Designing an antibody against a BON domain-containing protein

An arginine projects from a helix of our target, a BON domain-containing protein from Burkholderiaceae, and meets a light-chain loop of our binder, an antibody Fv. Every structure and binding outcome here is computed, and none is measured.

Target sequence: MPGRAEGDREQRPAATTDLSAEKTKQSVSDSAITTKVKTTLLATKDLKSTGIHVKTRNGTVNLSGSVPTKEQHQLAVDTTRSAEGVSSVNDKLKVLSR

Starting design: VH: QVQLQESGPGLVKPSETLSLTCTVSGFPVIDGYWHWVRQAPGKGLEWLGVIAPLGITKYNTPFTSRLTISVDTSKNQFSLKLSSVTAADTAVYYCARLPSSAFDHWGQGTLVTVSS VL: EIVLTQSPDFQSVTPKEKVTITCRASQSVNNYLHWYQQKPDQSPKLLIKHASELESGIPSRFSGSGSGTDFTLTINSLEAEDAATYYCQQTQAWPFTFGQGTKLEIK

Binder residues carry HC or LC for heavy or light chain, and unprefixed residues, like that arginine, Arg81, are the target's. Numbering is sequential along each chain. Each round edits the parent, the best design so far, which changes only where stated.

Problem. LC Trp94 lies against Arg81 and Ser87 and hydrogen-bonds to their backbones. True or false: LC W94Y weakens predicted binding.

Solution. True, and greatly. No reliable binding pose emerges, so we can only infer that tyrosine substitutes poorly for the broader indole ring.

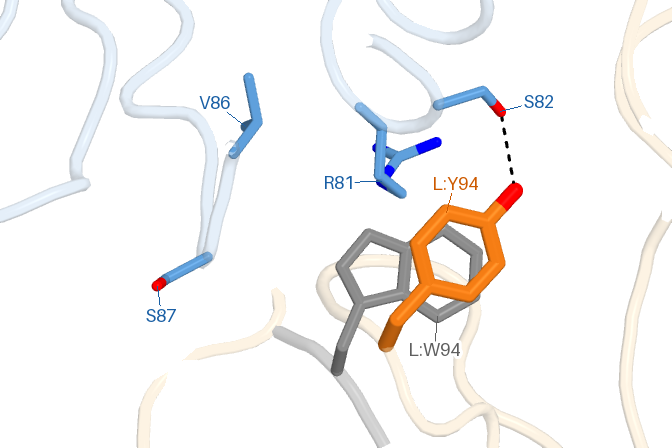
LC W94Y near Arg81 and Ser87, with the old side chain gray, the new one orange and target residues blue. Each close-up shows one of several predicted models, with close polar atoms joined by dashes; the description keeps to bonds found in a majority of the models.

Problem. HC Ile56 grazes Ser82, Ala83 and Glu84, HC Ser100 brushes Gln74, Asp78 and Arg81, and LC Glu53 forms a salt bridge with Lys70. Tell me whether HC I56L, HC S100A and LC E53R together affect binding.

Solution. They seem to: predicted binding weakens sharply, and the pose is uncertain. Arginine may repel Lys70, but the edits cannot be judged separately.

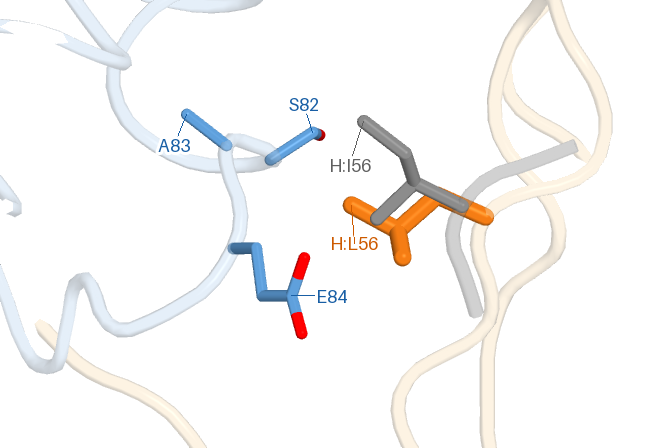
HC I56L near Ser82, Ala83 and Glu84.

Problem. LC Ala93 lightly touches Ser87 and Ser88. What's the binding verdict on LC A93T?

Solution. Indifferent: no real change is predicted. Threonine rests against Ser88, apparently to little benefit.

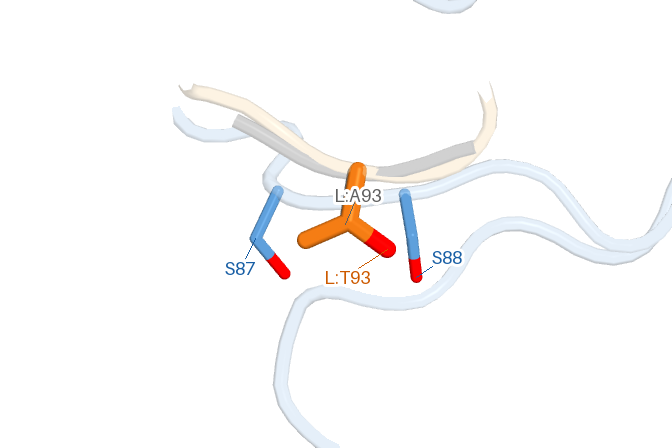
LC A93T beside Ser87 and Ser88.

Problem. HC Tyr33 leans on Asp78 and Ser82 and hydrogen-bonds to the Thr79 backbone. True or false: HC Y33F makes a weaker binder.

Solution. False, predicted binding strengthens, and this becomes the parent. Phenylalanine settles against Leu75, Asp78 and Thr79, while HC Asp31 gains a salt bridge with Lys45. Shedding the hydroxyl probably lets the ring fit the helix's nonpolar surface better.

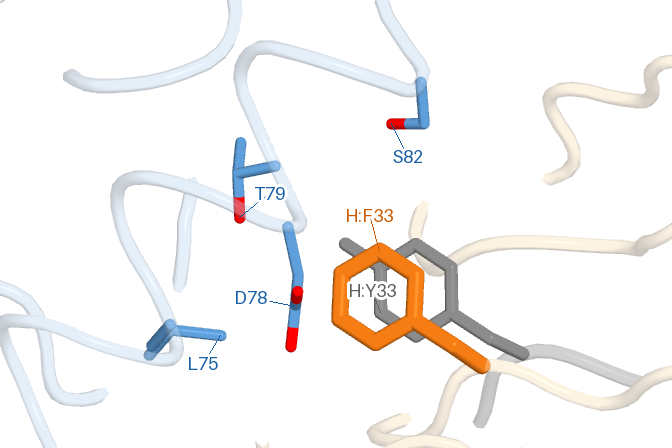
HC Y33F among Leu75, Asp78, Thr79 and Ser82.

Problem. HC Phe33 now covers Leu75, Asp78 and Thr79. Tell me whether HC F33M affects binding.

Solution. It seems to: modelled binding is far weaker, with no dependable pose. Flexible methionine is hydrophobic too, so this patch may need a flat, rigid ring.

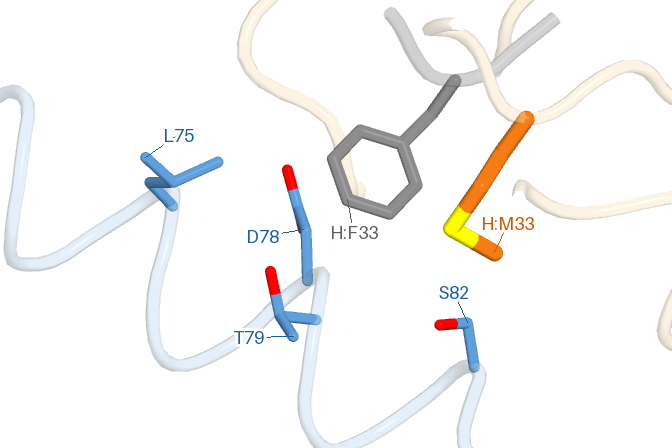
HC F33M among Leu75, Asp78, Thr79 and Ser82.

Problem. LC Gln92 hydrogen-bonds to the Val89 backbone, and LC Trp94 engages Arg81 and Ser87. What's the verdict on LC Q92M with LC W94T?

Solution. Unfavorable: weaker predicted binding. Methionine makes only glancing contacts, and threonine keeps just the backbone bond to Ser87. HC Leu54 reaches Ala43 and HC Lys58 bonds to the Arg81 backbone, but these gains apparently cannot repay the lost amide and ring.

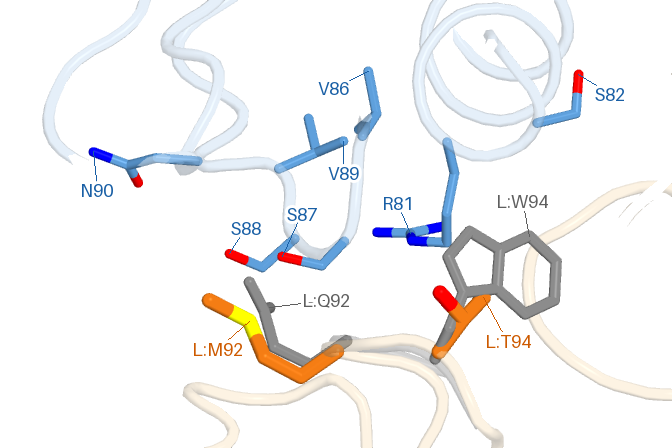
LC W94T and LC Q92M near Arg81, Ser87 and Val89.

Problem. HC Pro99 skims Gln74 and Asp78, and LC Phe96 presses against Arg81. True or false: HC P99G with LC F96V weakens binding.

Solution. False, computed binding improves, and both edits enter the parent. Glycine only grazes Asp78 and valine has no lasting contact, but HC Leu54 now meets Thr40 and Ala43. A more flexible loop or a smaller side chain may let the antibody reseat itself.

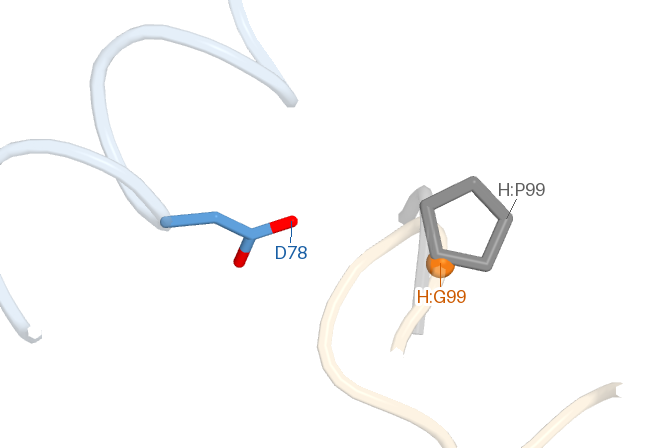
HC P99G beside Asp78.

Problem. In this parent, HC Ser101 hydrogen-bonds to Asp78 and Arg81. Tell me whether HC S101L affects binding.

Solution. It seems to: predicted binding falls steeply. Leucine lies against Val77, Asp78 and Arg81 and keeps a backbone bond to Asp78, but the hydroxyl's bonds vanish, and LC Tyr32 loses its hold on Val77. The charged pair likely prefers a small polar partner.

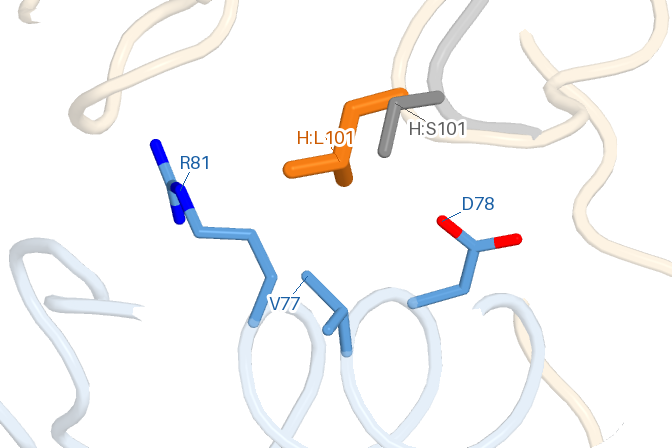
HC S101L near Val77, Asp78 and Arg81.

Problem. HC Gly99 brushes Asp78, and LC Asn31 has no consistent target contact. What's the verdict on HC G99P with LC N31K?

Solution. Unfavorable: much weaker modelled binding. Neither position gains a contact, while HC Leu98 slips from Asp78, HC Leu54 leaves Ala43, and HC Ser101 loses its bond to Arg81. Proline may constrain its neighbors, though the lysine could also contribute.

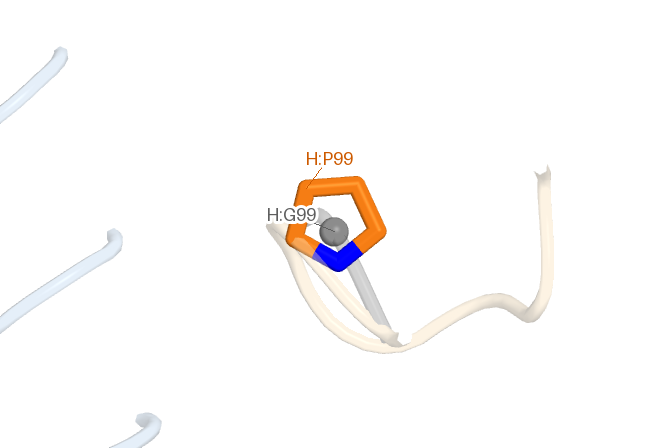
HC G99P, with the old binder laid onto the new pose and no target residue close enough to draw.

Problem. LC Ala93 still skims Ser87 and Ser88. True or false: LC A93S makes a weaker binder.

Solution. False; predicted binding barely shifts. Serine touches the same residues just as lightly, so its hydroxyl seems to add little here.

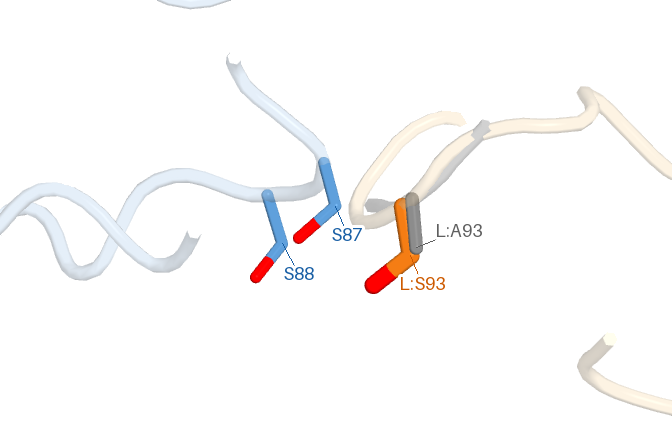
LC A93S beside Ser87 and Ser88.

Problem. LC Thr91 hydrogen-bonds to Arg81 through its own backbone. Tell me whether LC T91A affects binding.

Solution. It seems to: computed binding weakens. The backbone bond survives, and although HC Leu54 leaves Ala43, the local contacts do not explain the result.

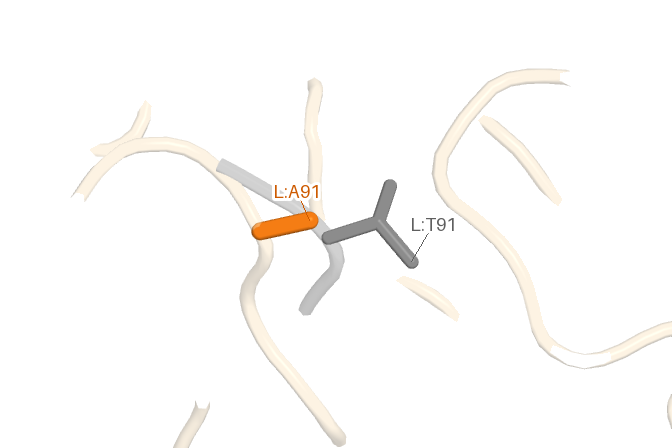
LC T91A, with no target residue close enough to draw.

Problem. HC Leu98 rests on Asp78, while HC Ser100 hydrogen-bonds to Gln74 and, through its backbone, to Asp78. What's the verdict on HC L98I with HC S100N?

Solution. Unfavorable: far weaker predicted binding. Isoleucine scarcely reaches Asp78, and asparagine touches Gln74 but makes neither bond. This loop seems sensitive to shape even when the chemistry is similar.

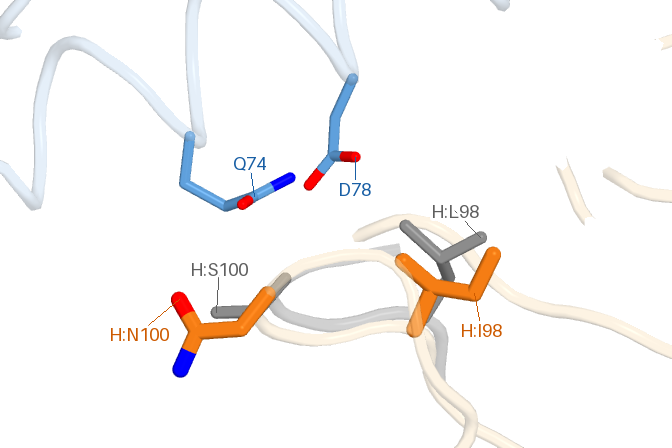
HC S100N and HC L98I near Gln74 and Asp78.

Problem. HC Lys58 lies along Ser82 and bonds to the Ala83 and Val86 backbones, while HC Ser101 bonds to Asp78 and Arg81. True or false: HC K58V with HC S101R weakens binding.

Solution. True, the predicted loss is large, and no credible pose remains. Valine cannot supply lysine's hydrogen bonds, and arginine may crowd or repel Arg81; either could be responsible.

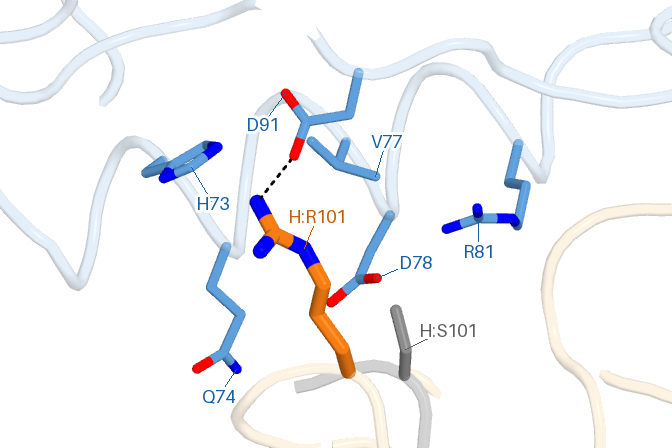
HC S101R near Gln74, Val77, Asp78 and Arg81.

Problem. HC Asp31 pairs with Lys45, HC Leu98 touches Asp78, and HC Ser100 bonds to Gln74 and Asp78. Tell me whether HC D31E, HC L98Y and HC S100T together affect binding.

Solution. They seem to: modelled binding drops sharply. Glutamate keeps the salt bridge and tyrosine bonds to Asp78, but threonine merely brushes Gln74, HC Ser101 loses its bonds to Asp78, and HC Phe33 leaves Leu75. The added bulk plausibly displaces the loop.

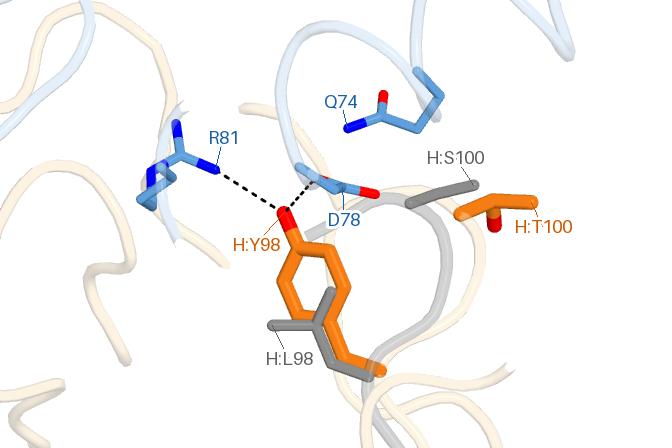
HC L98Y and HC S100T near Gln74, Asp78 and Arg81.

Problem. LC Tyr32 sits against Val77 and hydrogen-bonds to Asp91. What's the verdict on LC Y32K?

Solution. Unfavorable: weaker binding is expected. Lysine only grazes both residues and forms no salt bridge with Asp91. A ring probably covers nonpolar Val77 better than a flexible, charged chain does.

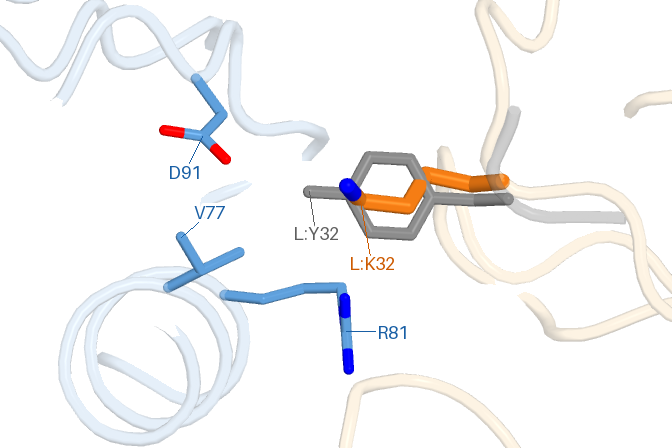
LC Y32K near Val77, Arg81 and Asp91.

Problem. LC Tyr32 contacts Val77 and Asp91, LC Ala93 skims Ser87 and Ser88, and LC Val96 has no stable contact. True or false: combining LC Y32F, LC A93S and LC V96F weakens binding.

Solution. False, predicted binding strengthens, and all three enter the parent. LC Phe32 keeps Val77 without the Asp91 bond, LC Phe96 again meets Arg81, and LC Ser93 and LC Gln92 both hydrogen-bond to Ser88. Since LC A93S alone changes little, the gain likely involves one or both rings, perhaps in concert with the serine.

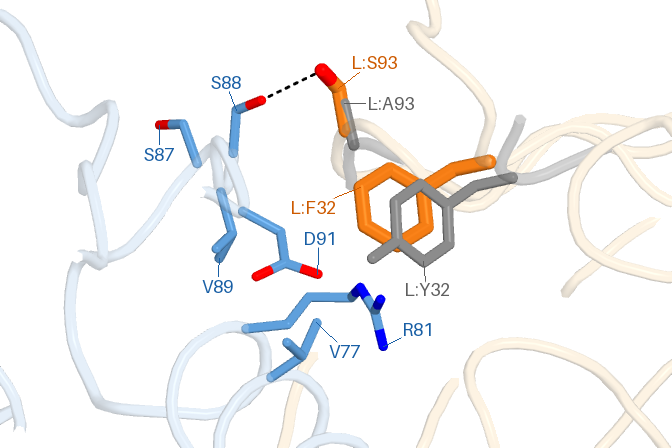
LC Y32F and LC A93S near Val77, Arg81, Ser88 and Asp91.

Problem. HC Leu98 rests on Asp78, LC Glu53 now lacks a steady partner, and LC Ser93 bonds to Ser88. Tell me whether HC L98E, LC E53Q and LC S93R together affect binding.

Solution. They seem to: computed binding is far weaker, and the pose is unreliable. Glutamate may repel Asp78, or arginine may fit poorly beside Ser88, but this round cannot separate the causes.

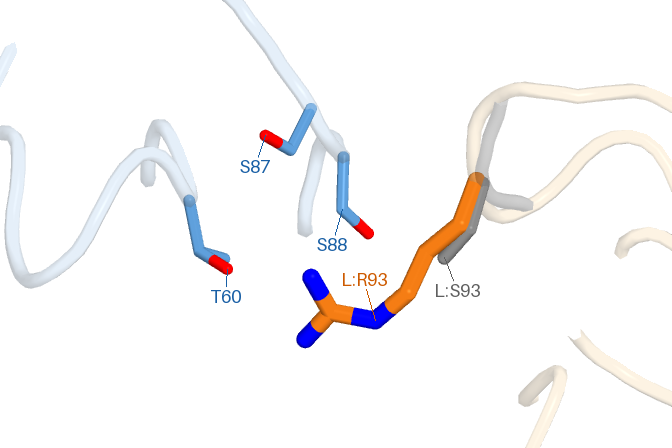
LC S93R near Thr60, Ser87 and Ser88, with the variant laid onto the parent's pose.

The best design comes from round sixteen and carries HC Y33F, HC P99G, LC Y32F and LC A93S, with LC Phe96 restored. It is predicted to bind far better than the start, and its interface is confidently modelled.

Final design: VH: QVQLQESGPGLVKPSETLSLTCTVSGFPVIDGFWHWVRQAPGKGLEWLGVIAPLGITKYNTPFTSRLTISVDTSKNQFSLKLSSVTAADTAVYYCARLGSSAFDHWGQGTLVTVSS VL: EIVLTQSPDFQSVTPKEKVTITCRASQSVNNFLHWYQQKPDQSPKLLIKHASELESGIPSRFSGSGSGTDFTLTINSLEAEDAATYYCQQTQSWPFTFGQGTKLEIK

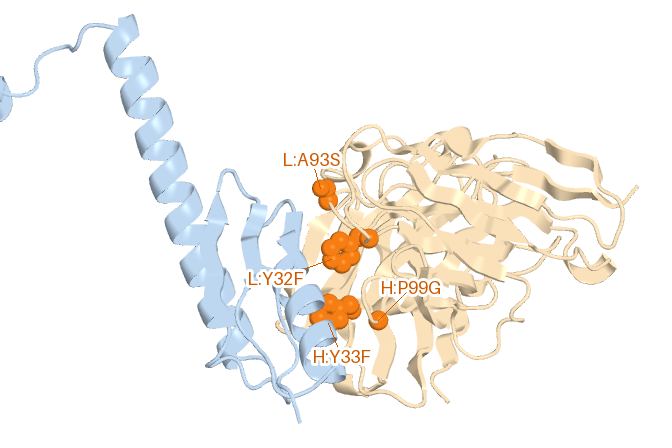
The final complex, with the target pale blue, the binder pale orange and side chains that differ from the start as orange spheres.

What, then, does this target want? Along its helix, the predictions favor aromatic rings: HC Phe33 over Leu75 and Thr79, LC Phe32 on Val77, and LC Trp94 and LC Phe96 around Arg81. They favor small hydroxyl side chains at HC Ser100 and HC Ser101 for bonding to Gln74, Asp78 and Arg81, alongside HC Leu98 and, probably, a flexible HC Gly99.

Around that core, the favored design offers polar partners: HC Lys58 for exposed backbone, HC Asp31 for Lys45, and LC Gln92 and LC Ser93 for the strand at Ser88 and Val89. The predictions discourage giving up the rings at HC position 33 and LC position 32, replacing LC Trp94 or LC Thr91, and bringing bulk or charge into the heavy-chain loop that faces Asp78.